Interviewer: The target is Mu-like prophage FluMu protein gp41, with this sequence: MDDQSNKQWDGLTISGELRIGVYYAGSLHKRFTLRMPVTGDLIAAQELHPNGPLQLVTVEVYRRQLLALGDIPPEHLTTDLLRSSLAEFDLGVIADADEELEKKLMPPSADSPTGGESSTD

The starting minibinder is: VDFFDEDDFDEDEEFLEDLDDNLDDMDEDELDRALRFFAILNTRLQRALRYYVQAARRGGRRGRHFLRKFRRLFRIFMRQYRKLLKAYRKRR

Folding the sequences together gives this model.
């Protein structure tokens, strides 16, 4: 049927641009596309790094969510590359994009307020 | 032991969000205490993550719910930690 080309990502991504960029194969790569996180992202990241610091788990989660970073081939967009080459500022850029994507897809007032402002818990 | 009550996460989130109001006014001793609190919180979050990943794998509904809340809390944690480190470096 039509409508099948990458439909799973339609409306479930955000694009952005790193400030510093990741140097790879002679070029600096800045443009990225980040997909919505799924439950398996944290599970897989924690299992890959069961004793690793939370910062490493975070990098692994974002590596899984990155559909693209510049022209880096997907098979070379790895956690090791990000650990060695992603600036701390740019990790923040990705984190901000992840938050913006969550707000767009799961706005607080979508079917809210179920709990109201006096919500406990 | 381990915890891991959803109410504890709400308190941690409130603390982290309130940090913005105080960062510019913190002296060096306050920044040191905040850094030590972040180290403690980091340890708690690592243990909680490990526990709830195992619970989610066993099919636990609470484990999956926790993992969604954890993602939000962890993002806030990392953002505020970066701000705290920046404030600390400016004092040098």
């Amino acid at each position: 049927m039509d409508d099948q080309s990458n439909k799973q990502w339609d409306g479930l991504t955000i694009s952005g641009e790193l400030r510093i960029g990741v140097y790879y194969a002679g070029s600096l790569h800045k443009r990225f596309t980040l997909r919505m996180p799924v439950t398996g992202d944290l599970i897989a990241a924690q299992e890959l790094h069961p004793n690793g610091p939370l910062q490493l788990v975070t990098v692994e989660v974002y590596r899984r969510q990155l559909l693209a970073l510049g022209d880096i081939p997907p098979e070379h967009l790895t956690t090791d590359l990000l650990r060695s080459s992603l600036a701390e500022f740019d990790l923040g850029v990705i984190a901000d994009a992840d938050e913006e994507l969550e707000k767009k897809l799961m706005p607080p007032s979508a079917d809210s307020p179920t709990g109201g402002e006096s919500s406990t818990d | 032991v381990d915890f891991f009550d959803e109410d504890d996460f709400d308190e941690d989130e409130e603390f982290l969000e309130d940090l913005d109001d105080n960062l510019d006014d913190m002296d060096e001793d306050e920044l040191d205490r905040a850094l030590r609190f972040f180290a403690i919180l980091n340890t708690r979050l690592q243990r909680a993550l490990r526990y709830y990943v195992q619970a989610a794998r066993r099919g636990g509904r609470r484990g999956r719910h926790f993992l969604r809340k954890f993602r939000r809390l962890f993002r806030i944690f990392m953002r505020q930690y970066r701000k705290l480190l920046k404030a600390y470096r400016k004092r040098r």

Designer: All structures and outcomes discussed here are predictions from a structural model, likely but not verified by measurement.

Interviewer: What does the first trial, L45K/R57W, do to the binder?

Designer: Predicted affinity decreases. In the binder's second helix, Leu45 rests against target Leu54, and Arg57 forms a salt bridge with target Glu47. Lysine puts a charge beside a nonpolar partner, and tryptophan cannot form the bridge, so either could be responsible. The variant's placement is uncertain, and the starting design remains the reference, our best so far.

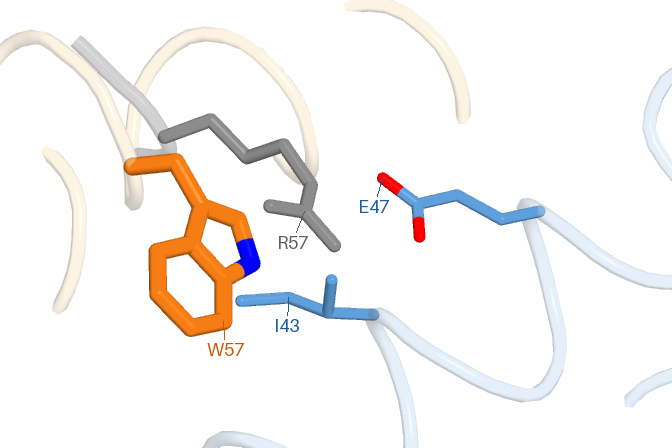
R57W near target Ile43 and Glu47, laid onto the reference pose, with the old side chain gray, the new one orange and target residues blue. Dashes in these pictures mark polar contacts in a single prediction; only those that persist from model to model count as bonds in the text.

Interviewer: What about V53S/R71K?

Designer: The pair is predicted to be deleterious. Binder Val53 lies against target Ile43 and Gln46, while Arg71, in the third helix, touches target Pro37, hydrogen-bonds to Gln65 and pairs with Asp98. The variant has no reliable pose, but serine offers less nonpolar surface, and lysine may not reproduce arginine's network despite keeping its charge.

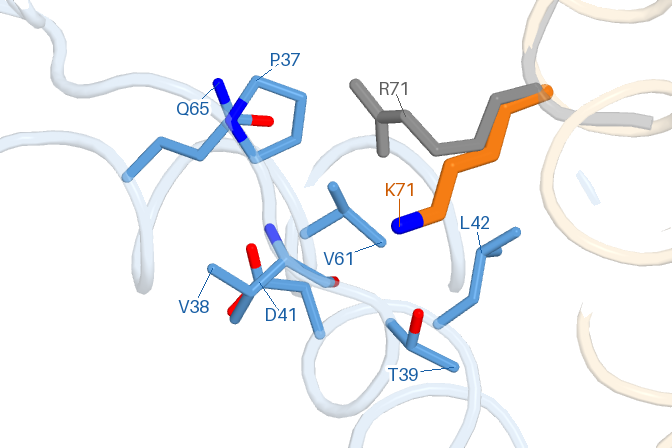
R71K, overlaid on the reference pose, near target Pro37, Leu42, Val61 and Gln65.

Interviewer: And N42Y/R75N?

Designer: Predicted affinity falls. Binder Asn42 touches target Leu54, and Arg75 forms salt bridges with target Asp98 and Glu102. Short, neutral asparagine cannot replace those bridges, and tyrosine may crowd Leu54. With both changed and no clear binding arrangement, the cause stays open.

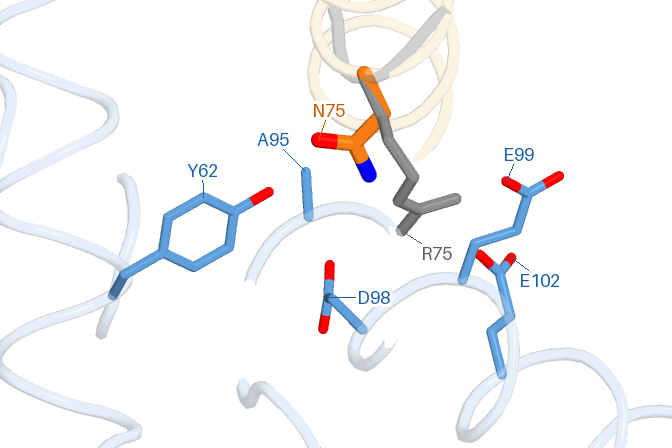
R75N, overlaid on the reference pose, near target Asp98, Glu99 and Glu102.

Interviewer: How does M78F fare?

Designer: Predicted affinity increases. Met78, in the binder's third helix, lies against target Gln55. Phenylalanine keeps that contact and also reaches target Leu54, so its broad ring probably covers more nonpolar surface. This becomes the reference.

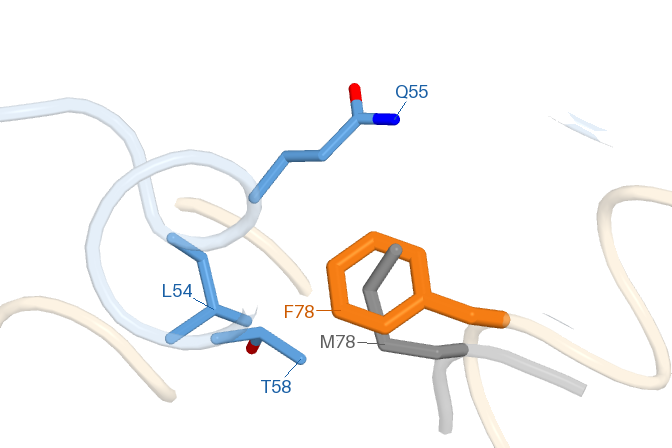
M78F beside target Leu54, Gln55 and Thr58.

Interviewer: What happens with Q46R/R57E?

Designer: There is a large predicted loss. Binder Gln46 hydrogen-bonds to the backbone of target Gly52, in a loop, and Arg57 touches target Ile43 and pairs with Glu47. Glutamate would face that acid with a like charge, a plausible cause. Arginine may also fit the loop poorly, but the model cannot place this variant reliably.

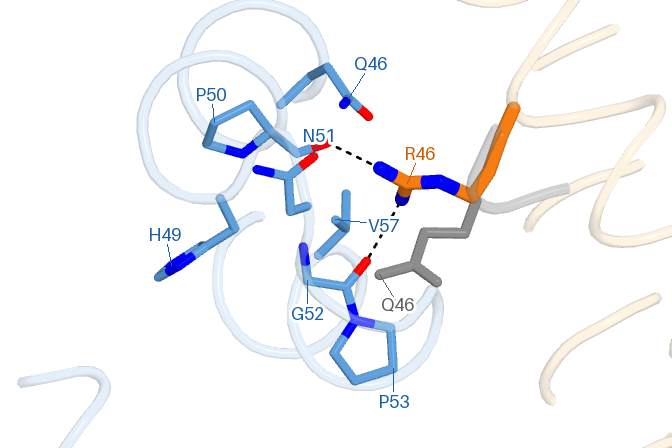
Q46R near target Gln46 and the loop from His49 to Pro53.

Interviewer: What comes of D12L/R64V?

Designer: Predicted affinity rises sharply, making this the reference. Position 12, in the binder's first helix, has no lasting target contact before or after. At position 64, in the third helix, valine touches target Thr39 just as arginine does, and binder Arg72 gains a contact with target Glu102. These contacts hardly explain so large a gain. Leucine might stabilize the binder's fold, but neither change can be credited alone.

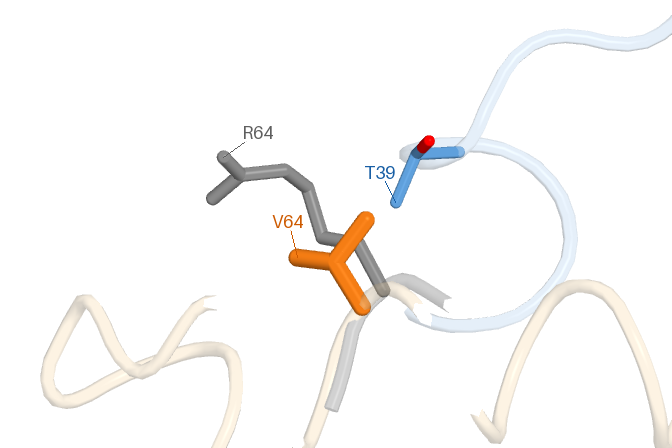
R64V next to target Thr39.

Interviewer: What is the effect of Q46K/F74M?

Designer: It is predicted to be beneficial. Binder Lys46 keeps glutamine's contacts with target Leu54 and the Gly52 backbone, and adds hydrogen bonds to target Gln46 and the His49 backbone. Its amino group suits such oxygen acceptors. Binder Phe74 touches only target Leu54 in the reference, whereas flexible methionine also reaches Leu42 and Thr58. Binder Leu49 gains target Val57, while binder Asn42 and Arg72 lose contacts. Either change may supply the gain, and both enter the reference.

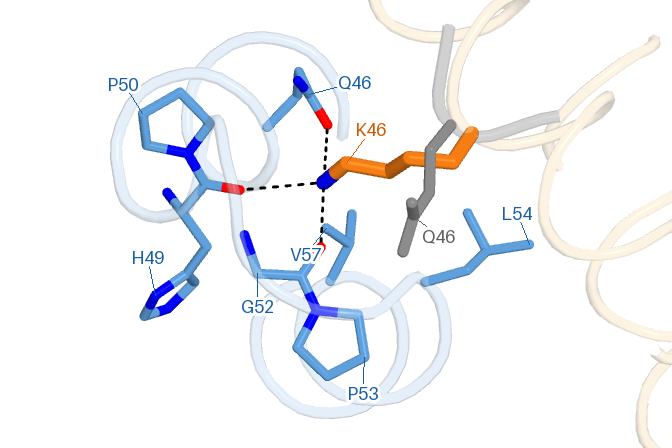
Q46K among target Gln46, His49, Gly52 and Leu54.

Interviewer: What about N42A by itself?

Designer: It is predicted to be neutral, so the reference stays. Asparagine and alanine both merely graze target Leu54, suggesting this binder side chain contributes little. Binder Lys46 picks up contacts with target Pro50, Pro53 and Val57, while Arg57 loses target Ile43.

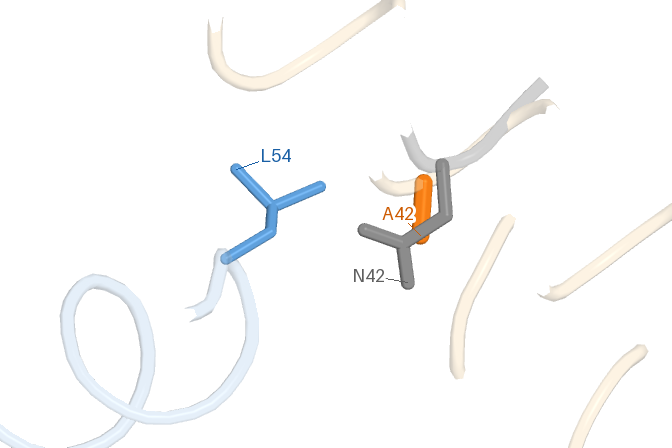
N42A near target Leu54.

Interviewer: And the combination N42A/L45I?

Designer: Predicted affinity is about the same, and neither change is kept. Binder Ile45 rests on target Leu54 as leucine does, and Ala42 now touches it too. Binder Lys46 and Met74 gain target Val57 as Leu49 loses it, and the hydrogen bond to the target Pro50 backbone passes from Arg50 to Lys46. Position 45 apparently accepts either nonpolar shape.

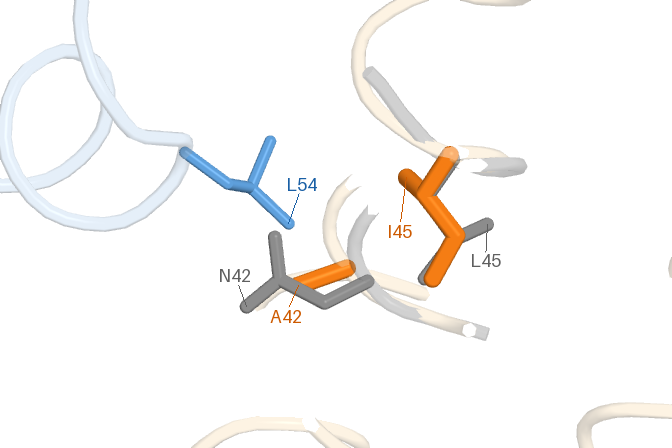
L45I and N42A around target Leu54.

Interviewer: What does F78L do?

Designer: Predicted affinity decreases. Binder Leu78 keeps target Gln55 and gains Thr58, but loses Leu54. Binder Phe77 takes up contact with that leucine, while binder Leu49 loses target Val57. The shorter, branched side chain seems to fit here less well than the ring.

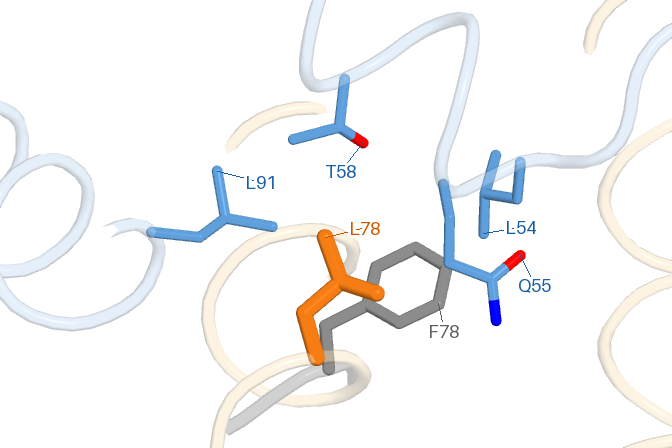
F78L with target Leu54, Gln55, Thr58 and Leu91.

Interviewer: How about L67R?

Designer: It is predicted to be strongly deleterious. Leu67, in the binder's third helix, sits against target Leu42 and Ile43. The variant has no dependable pose, probably because burying a charge against these nonpolar side chains is costly. As the only change, it points directly to this position's importance.

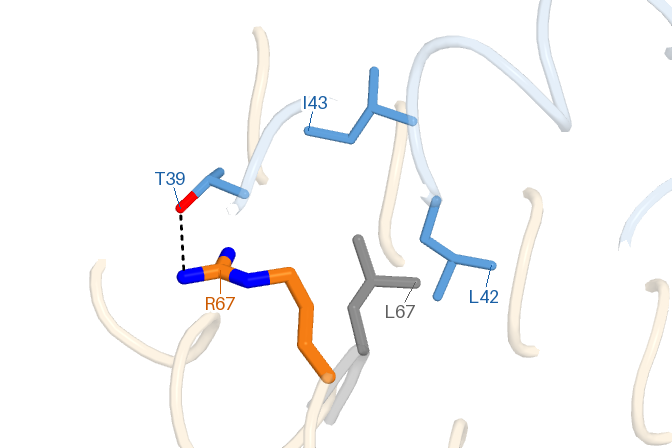
L67R near target Thr39, Leu42 and Ile43.

Interviewer: What follows from K46Y/R71M?

Designer: Predicted affinity falls steeply. Binder Lys46 bonds to target Gln46 and the nearby loop, and Arg71 to target Gln65 and Asp98. A rigid tyrosine is unlikely to copy lysine's bonds, and methionine has neither arginine's charge nor its donors. The pose is uncertain, and the two effects cannot be separated.

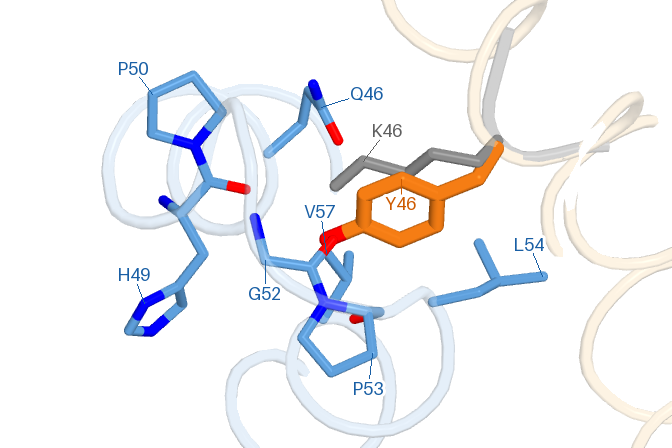
K46Y, overlaid on the reference pose, near target Gln46, His49, Gly52 and Leu54.

Interviewer: What if methionine returns, with F78M?

Designer: The change is predicted to be neutral, and Phe78 stays. Binder Met78 now reaches both target Leu54 and Gln55, as the ring does. Binder Phe77 also touches Leu54, and Arg57 loses target Ile43. In the starting design Met78 misses Leu54, so phenylalanine's earlier advantage may depend on the surrounding residues.

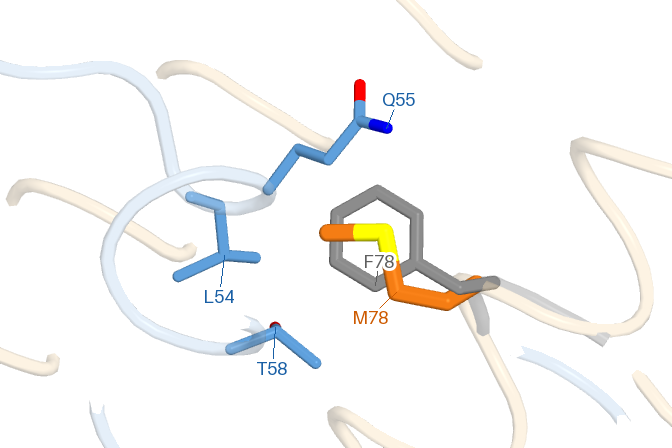
F78M beside target Leu54, Gln55 and Thr58.

Interviewer: How does D7E/R50K compare?

Designer: Predicted affinity is essentially unchanged, as is the reference. Neither acid at binder position 7 makes lasting target contact. Binder Arg50 hydrogen-bonds to the target Pro50 backbone, whereas lysine bonds to target Asn51, plausibly an even trade. Binder Arg57 again loses target Ile43.

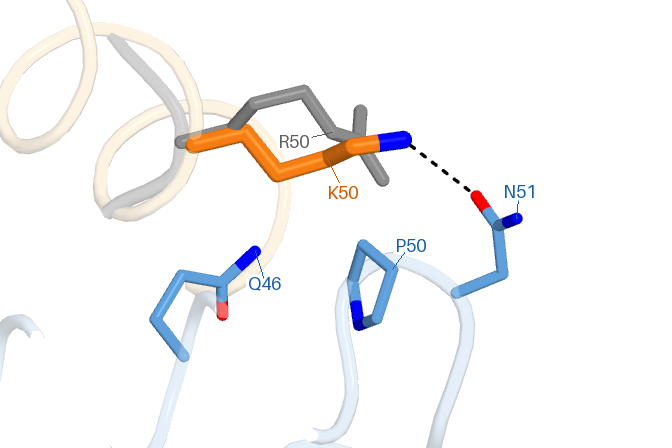
R50K near target Gln46, Pro50 and Asn51.

Interviewer: And N42A/A56V?

Designer: There is no clear predicted gain or loss, so neither is kept. At binder position 56, valine only brushes target Ile43, as alanine does, so the extra bulk seems to find little to cover. The other contacts shift as they do with N42A alone.

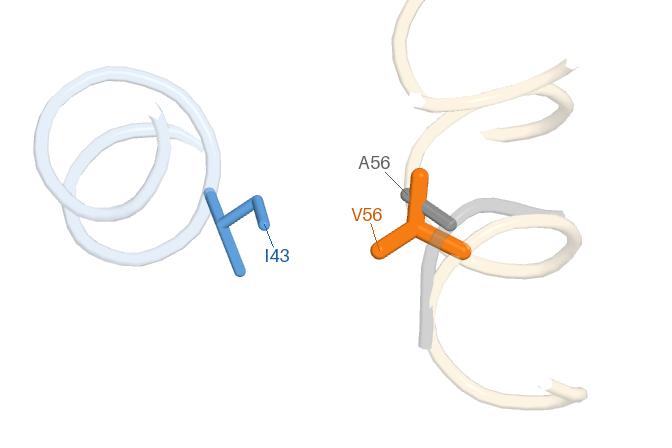
A56V near target Ile43.

Interviewer: What happens with L49F/R50K?

Designer: Predicted affinity decreases greatly. Binder Phe49 retains leucine's partners, target Leu42, Gln46 and Val57, but Lys50 loses arginine's loop bond and only grazes target Gln46. Binder Lys46 loses its bonds to target Gln46 and His49, and Val53 loses target Glu47, though Arg71 gains target Leu42. Since R50K is tolerated alongside D7E, I suspect the bulky ring disturbs its neighbors, but L49F is not tested alone.

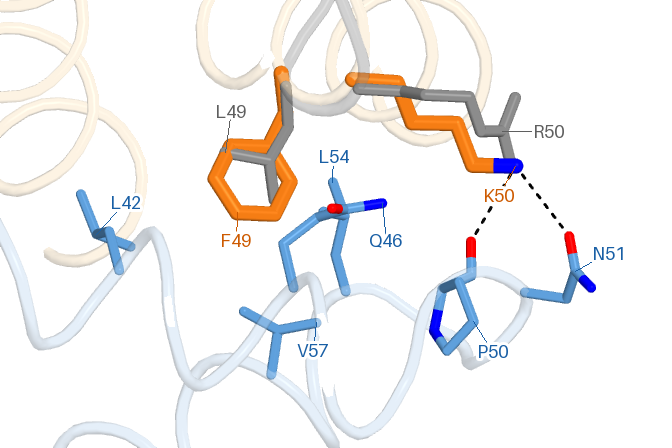
L49F and R50K with target Leu42, Gln46, Pro50, Asn51, Leu54 and Val57.

Interviewer: What about R79E/L85V?

Designer: The result is a large predicted loss. Binder Arg79 forms a salt bridge with target Glu99, which glutamate would probably repel. Binder Leu85 has no persistent target contact, although valine, a poorer helix former, could weaken the third helix. The variant has no trustworthy pose to help distinguish these explanations.

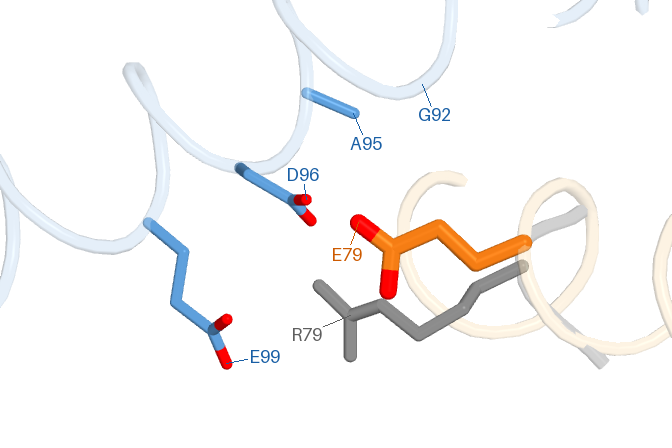
R79E, overlaid on the reference pose, near target Gly92, Ala95, Asp96 and Glu99.

Interviewer: Which design is best overall?

Designer: The one carrying D12L/Q46K/R64V/F74M/M78F. Its predicted affinity is far above the starting design's, and its interface is modelled with confidence.

Its sequence is: VDFFDEDDFDELEEFLEDLDDNLDDMDEDELDRALRFFAILNTRLKRALRYYVQAARRGGRRGVHFLRKFRRLMRIFFRQYRKLLKAYRKRR

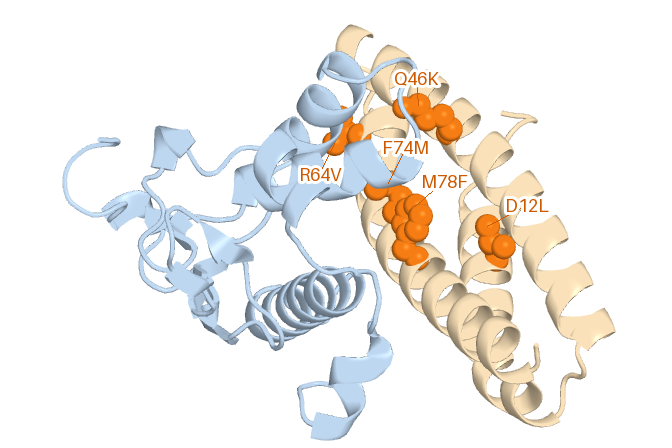
The final complex, with the target pale blue, the binder pale orange and side chains that differ from the start as orange spheres.

Interviewer: What does this target want from a binder?

Designer: The predictions favor nonpolar side chains from the second and third helices over target Leu42, Ile43, Leu54 and Val57. That means leucine at binder positions 49 and 67, leucine or isoleucine at 45, valine at 53, methionine at 74, and phenylalanine or methionine at 78. Leu12 and Val64 are favored as a pair, for unclear reasons.

Around that patch, they favor positively charged hydrogen-bond donors. Binder Lys46 and either arginine or lysine at 50 engage the target loop from His49 to Gly52. Binder Arg57 pairs with target Glu47, and Arg71, Arg75 and Arg79 meet the acidic stretch of Asp98, Glu99 and Glu102, though the evidence for these arginines comes from paired changes.

The predictions argue against a charge at binder position 67 and leucine at 78. Less directly, they disfavor acids facing the target's acids, loss of the salt-bridging arginines, and aromatic bulk at binder positions 46 and 49.